The starting design is a 70-residue minibinder that sits against the helices of its target, a signal transduction histidine kinase dimerisation/phosphoacceptor domain-containing protein from Chloroflexota.

Target sequence: MDVTSEIDKLAKCTAELKILAQDDLQRHDLDLIAASIQKFRLNWAERLPPETITPQDRDFLVHKLRTPFNTIVGLSQPGIIEGYQGLDDTQTALYNQIYLTGLAILDYVKSIYTIL

Starting design: MTEKEMIKAKRKEAIELIEELKELDKKLNVDIDKLIENDEGTLDMSNVGEFDELLYVLKRQIEFAKAALA

A model of the two together, with the target as the first chain:
């Protein structure tokens, strides 16, 4: 997986949704998603390769890489977004892309860093 | 209240919400694998702001799960 490309996809979808959003709750949640994407981007850039990391540092790194996805995936869930006013098919497709891409990155991170 | 005491209280609240979400997931009988499961590792957050964000997300997920059961 090209994680940088997938992170950029998350950021693009979030930016497009920020332009389209008309609901204050939706804008609030998108700000949290955007901040979490940047938090993950920084943590991913500073990561240690799996072969060079100690078991103790591995647990801490995996925690730092997973935590942003509580927000990214949690606030893009189909059930959550149904509560926004003015949600249209274009916005729904962008949220689904964030949701599925977020899950795929999370699964990939878990697979390469062995979760203890 | 100190920051350390606030973190401890918010961690306790997060644990309670995660347990509630797991119970709601069982009642839905549809295996909500798309809900984020927060394990003990995600509860080792370093500041109040990180816990506040987690609590917000958990509460939103619980509200959804309850609505789906209604």
């Amino acid at each position: 997986m090209d994680v940088t490309s997938e992170i950029d996809k998350l950021a693009k979808c979030t930016a497009e949704l920020k332009i389209l959003a008309q609901d204050d709750l939706q804008r609030h949640d998108l700000d949290l998603i955007a901040a979490s994407i940047q938090k993950f981007r920084l943590n991913w850039a500073e990561r240690l390769p799996p072969e060079t990391i100690t078991p103790q540092d591995r647990d801490f790194l995996v925690h730092k890489l997973r935590t942003p996805f509580n927000t990214i995936v949690g606030l893009s869930q189909p059930g959550i977004i149904e509560g926004y006013q003015g949600l249209d098919d274009t916005q729904t497709a962008l949220y689904n892309q964030i949701y599925l891409t977020g899950l795929a990155i999370l699964d990939y991170v878990k697979s390469i860093y062995t979760i203890l | 209240m100190t920051e350390k005491e606030m973190i401890k209280a918010k961690r306790k609240e997060a644990i309670e919400l995660i347990e509630e979400l797991k119970e709601l997931d069982k009642k839905l009988n549809v295996d909500i694998d798309k809900l984020i499961e927060n394990d003990e590792g995600t509860l080792d957050m370093s500041n109040v702001g990180e816990f506040d964000e987690l609590l917000y997300v958990l509460k939103r997920q619980i509200e959804f799960a309850k609505a789906a059961l209604a």

Every structure and outcome described here is computed, and none is measured.

The binder's third helix supplies most of the interface. Its Val57 rests on target Thr71, Gly74 and Leu75, while its Glu53 hydrogen-bonds to target Ser36 and Thr71. Binder Tyr56 and Arg60 meet target Asp29 through a hydrogen bond and a salt bridge, respectively. The second helix lies along target His63, Asn70, Tyr99 and Leu103.

## Step 1: Ser46Met

Ser46Met, in a binder loop, comes out far ahead in the prediction and becomes the current lead. Serine has no steady partner, and the longer, nonpolar methionine only grazes target His63 and Asn70. The pose shifts, however, bringing binder Leu35 onto target Tyr99 and Leu103, and binder Met45 onto target His63. The gain may come from this reseating.

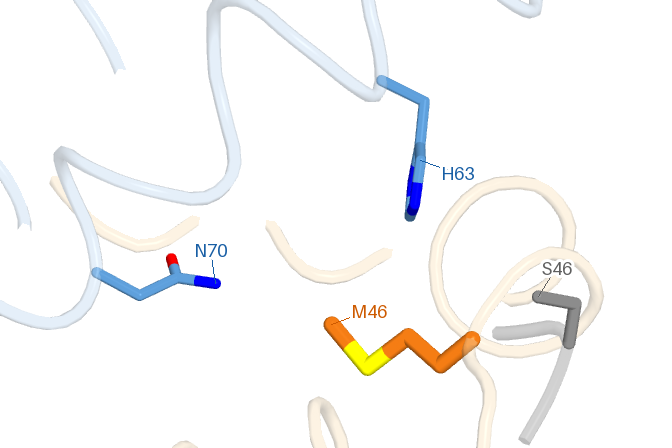
Ser46Met near target His63 and Asn70, with the old binder laid onto the new pose, the old side chain gray, the new one orange and target residues blue. These views use one predicted model apiece and draw its polar contacts as dashes; the text follows the consensus of the predictions, so the two can differ.

## Step 2: Leu35Ile

In the second helix, Leu35Ile scores level with the current lead and is not kept. Isoleucine, branched nearer the backbone, retains target Val73 and Tyr99 but loses Leu103, a contact that appears dispensable.

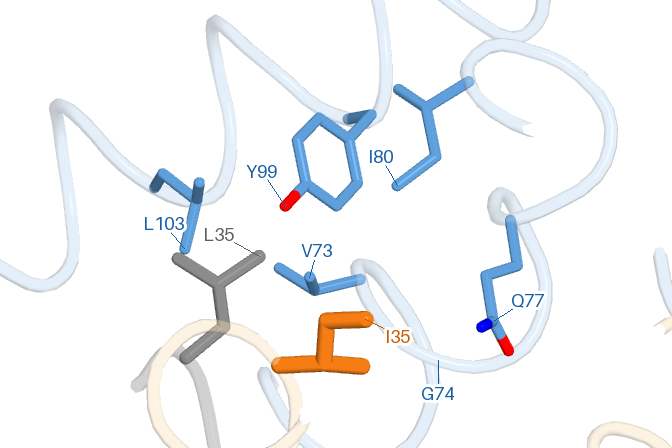
Leu35Ile among target Val73, Gln77, Tyr99 and Leu103.

## Step 3: Val57Glu

Val57Glu falls far behind in the prediction. Valine fits against target Thr71, Gly74 and Leu75, whereas the mutant cannot be placed reliably, so its contacts are unknown. Burying a carboxylate on this largely nonpolar patch would probably be costly.

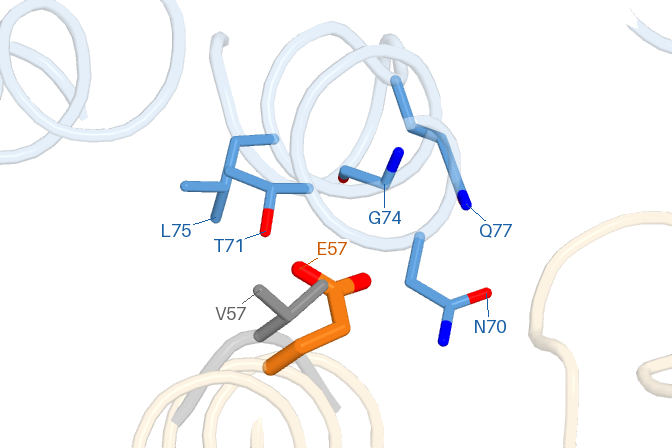
Val57Glu with target Thr71, Gly74 and Leu75.

## Step 4: Arg60Phe

With Arg60Phe, the design scores below the current lead. The ring keeps target Leu25 and exchanges Leu75 for Ile80, but cannot reproduce arginine's salt bridge to target Asp29. Nonpolar contact seems a poor substitute for that charge pair.

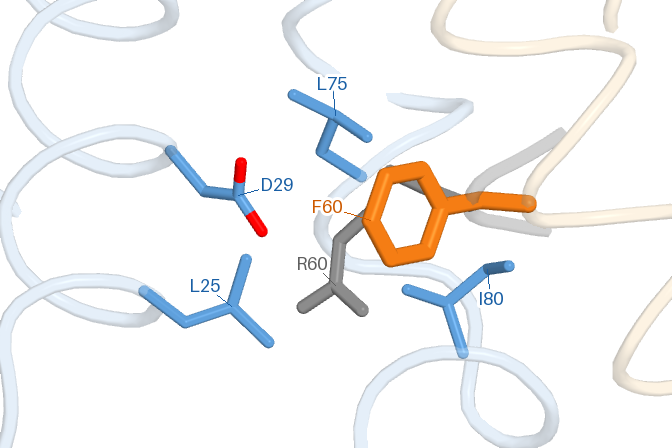
Arg60Phe beside target Leu25, Asp29, Leu75 and Ile80.

## Step 5: Val57Tyr

Val57Tyr scores far below the current lead. Tyrosine still touches target Gly74 and hydrogen-bonds to Gln77, but leaves Thr71 and Leu75. Taken with the glutamate result, this suggests a site suited to a compact, nonpolar side chain.

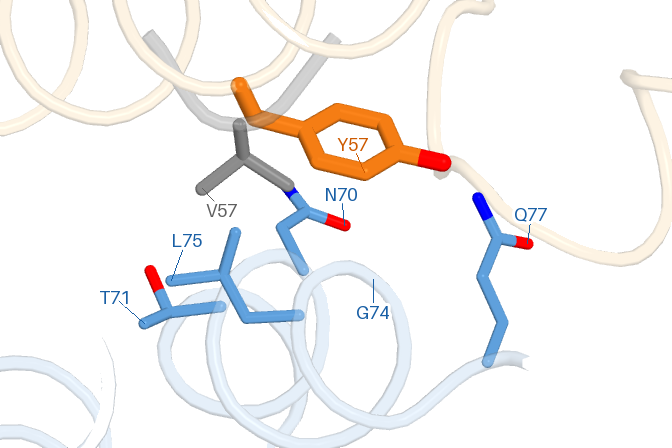
Val57Tyr with target Thr71, Gly74, Leu75 and Gln77.

## Step 6: Asp31Glu

The loop mutation Asp31Glu comes out behind in the prediction. Neither acid contacts the target steadily, so there is no direct explanation. Contacts change elsewhere, with binder Gln61 leaving target Gly74 and Gln77.

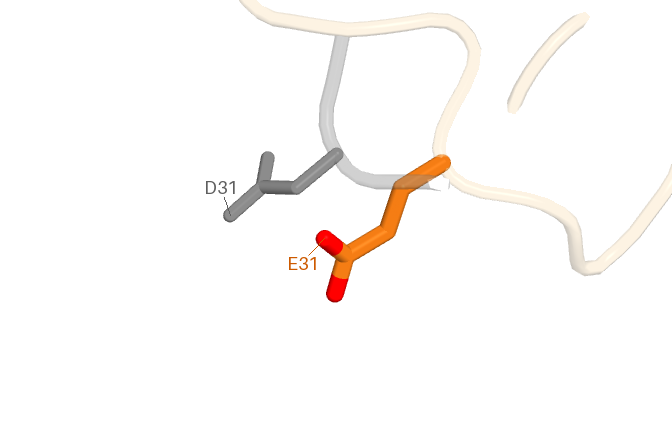
Asp31Glu, with no target residue near enough to draw.

## Step 7: Phe64Leu

Phe64Leu, in the third helix, comes out about even, and the current lead stands. Phenylalanine lies against target Leu75, Gln77, Pro78 and Tyr84; the smaller leucine meets Ile80, Gly83 and Tyr84. This region apparently accepts more than one hydrophobic arrangement.

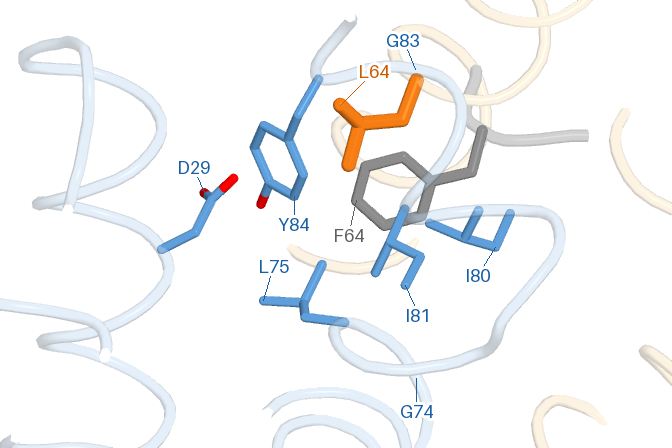
Phe64Leu near target Leu75, Ile80, Gly83 and Tyr84.

## Step 8: Leu35Arg

The prediction puts Leu35Arg behind the current lead. Arginine touches and hydrogen-bonds to target Gln77, giving up leucine's contacts with Val73, Tyr99 and Leu103. Binder Gln61 meanwhile loses its own bond to target Gln77, so the new one may add little.

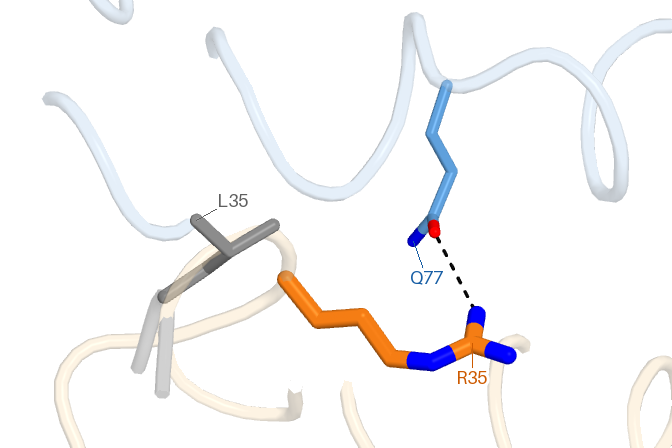
Leu35Arg and target Gln77, with the old binder laid onto the new pose.

## Step 9: Gly41Glu

Gly41Glu scores far above the current lead and is carried forward with Met46. Glycine has no steady contact at this stage, and glutamate lands near target Asp59, a like charge, which does not explain the gain. Glutamate favors helices more than glycine does and may steady the second helix. Elsewhere, binder Asp25 and Leu35 gain contact with target Gln77, and binder Lys34 with target Leu103.

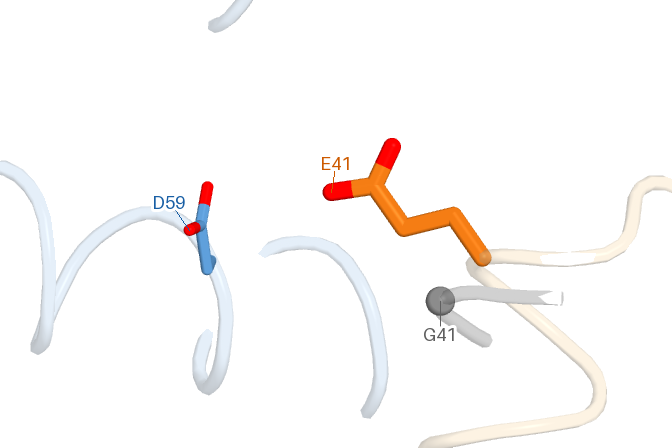
Gly41Glu near target Asp59.

## Step 10: Leu35Asn

Leu35Asn comes out behind in the prediction. Leucine now rests on target Gln77 and Tyr99; asparagine touches Val73 and Tyr99 and hydrogen-bonds to the latter. That bond may not repay the cost of stripping water from an amide.

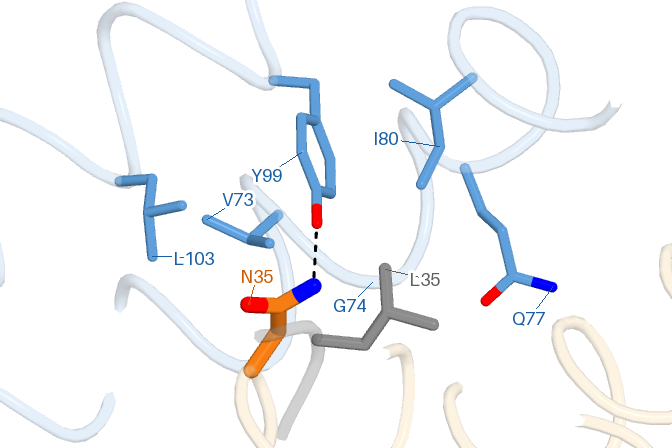
Leu35Asn among target Val73, Gln77 and Tyr99.

## Step 11: Met45Tyr

At the end of the second helix, Met45Tyr scores below the current lead. Tyrosine keeps target Asp59 and His63 and adds Phe60, yet the contacts gained by binder Asp25, Lys34 and Leu35 in step 9 disappear. The rigid ring may fit locally at the expense of the wider interface.

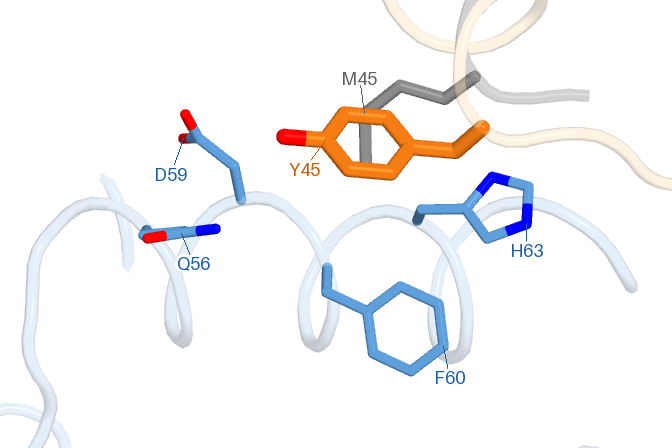
Met45Tyr beside target Asp59, Phe60 and His63.

## Step 12: Ala68Ile

Near the binder's C-terminus, Ala68Ile ends up far behind in the prediction. Alanine sits against target Ile81, whereas isoleucine finds no steady partner and the pose shifts. There may be too little room for a branched side chain.

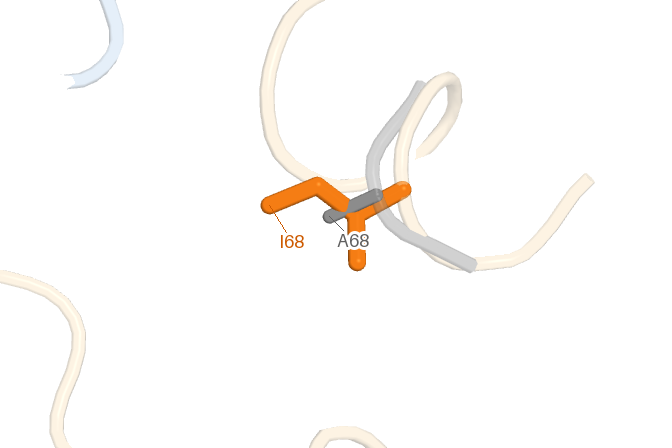
Ala68Ile, with the old binder laid onto the new pose and no target residue close enough to show.

## Step 13: Leu35Gly

Leu35Gly scores below the current lead. Leucine's contacts with target Gln77 and Tyr99 give way to faint ones with Phe69, Asn70, Val73, Leu103 and Leu106. Removing the side chain probably costs both packing and helix stability.

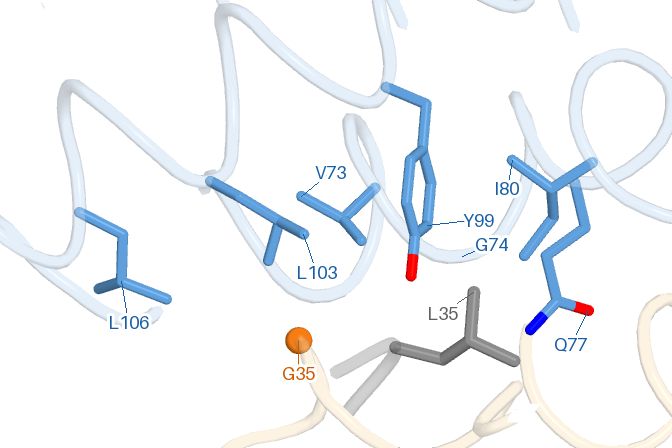
Leu35Gly with target Val73, Gln77, Tyr99, Leu103 and Leu106.

## Step 14: Asp39Tyr

Asp39Tyr comes out ahead in the prediction and joins Met46 and Glu41 in the current lead. Aspartate's salt bridge to target Arg66 is replaced by tyrosine lying against target Asn70. Along the same helix, binder Asn38 now hydrogen-bonds to target Arg66 and binder Lys34 pairs with target Asp107, although binder Leu35 leaves target Gln77 and Tyr99. The new polar contacts may more than repay the lost bridge.

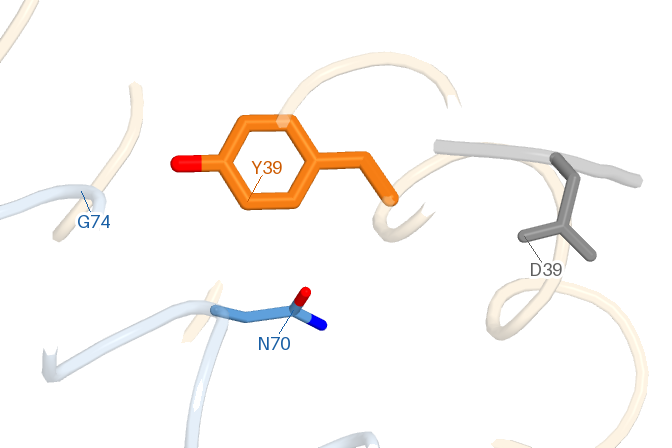
Asp39Tyr near target Asn70 and Gly74, with the old binder laid onto the new pose.

## Step 15: Leu54Ala

Leu54Ala leaves the prediction essentially unchanged and is not adopted. Leucine only brushes target Asn70 from the third helix, and alanine has no steady contact, so there seems little to lose.

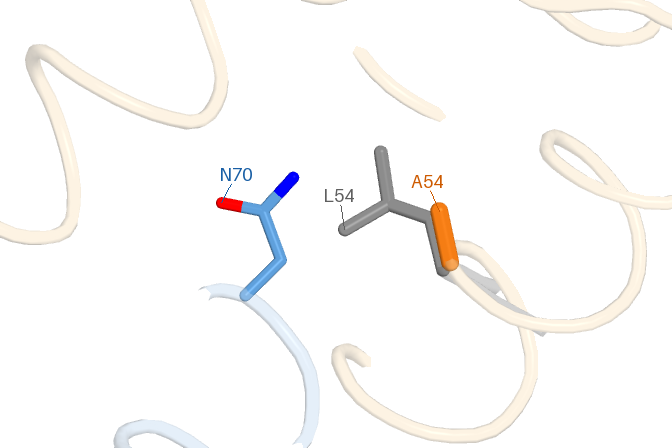
Leu54Ala beside target Asn70.

## Step 16: Val30Ala

With Val30Ala, the design scores below the current lead. Valine reaches from a binder loop to target Ile80 and Ile81, and the shorter alanine holds neither. Losing this hydrophobic contact is a likely cause.

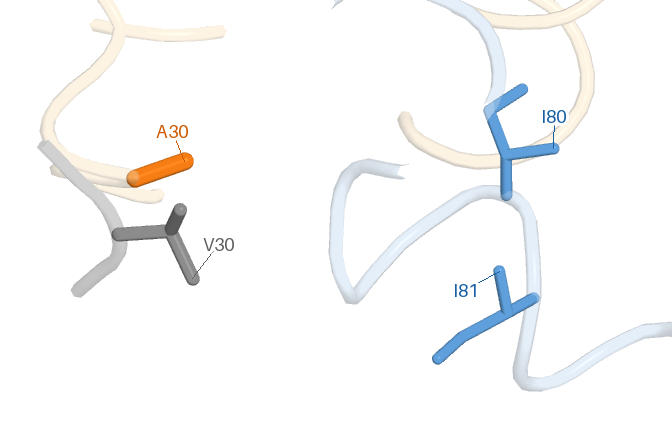
Val30Ala with target Ile80 and Ile81.

## Step 17: Met46Leu

Met46Leu scores about the same as the current lead, which keeps methionine. A glancing contact with target Thr67 replaces equally light ones with His63 and Asn70, suggesting that this position does not need methionine specifically.

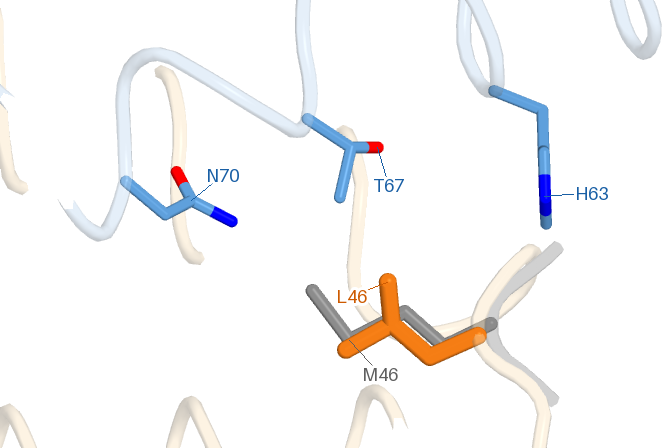
Met46Leu near target His63, Thr67 and Asn70.

## Step 18: Leu35Tyr

Leu35Tyr comes out behind in the prediction. Leucine by now touches only target Val73; tyrosine keeps it and adds Tyr99 and a hydrogen bond to Gln77. These added contacts do not explain the decline, though binder Tyr56 does lose touch with target Leu75.

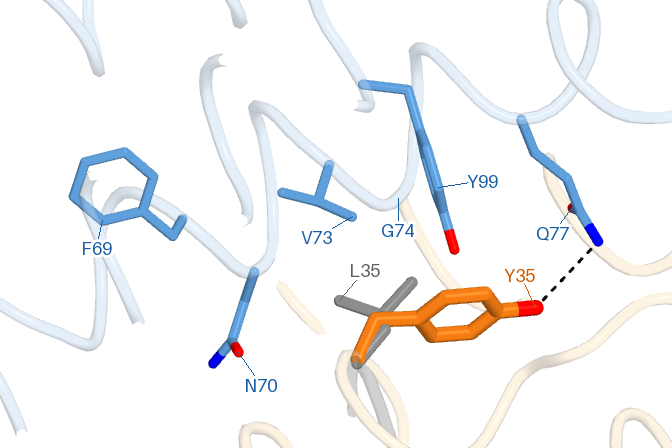
Leu35Tyr among target Val73, Gln77 and Tyr99.

## The resulting design

The best design is that of step 14, carrying Ser46Met, Gly41Glu and Asp39Tyr. It scores far above the start, and its interface is predicted with confidence.

Final sequence: MTEKEMIKAKRKEAIELIEELKELDKKLNVDIDKLIENYEETLDMMNVGEFDELLYVLKRQIEFAKAALA

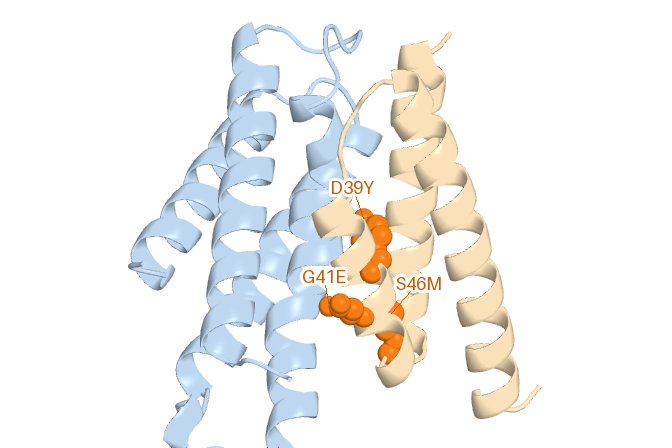
The final complex, with the target pale blue, the binder pale orange and the side chains that differ from the start as orange spheres.

## What the target wants

On the binder's third helix, the predictions favor compact, nonpolar Val57 against target Thr71, Gly74 and Leu75, and positively charged Arg60 opposite target Asp29. Binder position 64 accepts phenylalanine or leucine, and position 54 tolerates alanine. Binder Glu50, Glu53, Tyr56 and Gln61 add hydrogen bonds, though none is tested by mutation.

The second helix makes a more polar interface. In the final model, binder Glu41 forms salt bridges with target Arg66 and Lys110, binder Glu37 with target Lys110, and binder Lys34 with target Asp107. Alongside these, the predictions favor Tyr39 against target Asn70, flexible Met45 by target His63, and an aliphatic residue at binder position 35. In the binder's loops, they favor valine at 30 and methionine or leucine at 46.

The binder changes to avoid are charge or bulk at 57, a bulky branched residue at 68, aromatic rings at 45 or 60, shortening at 30, glutamate at 31, and arginine, asparagine, glycine or tyrosine at 35. An extra hydrogen bond alone does not ensure better predicted binding, since several mutations gain one and still fall behind.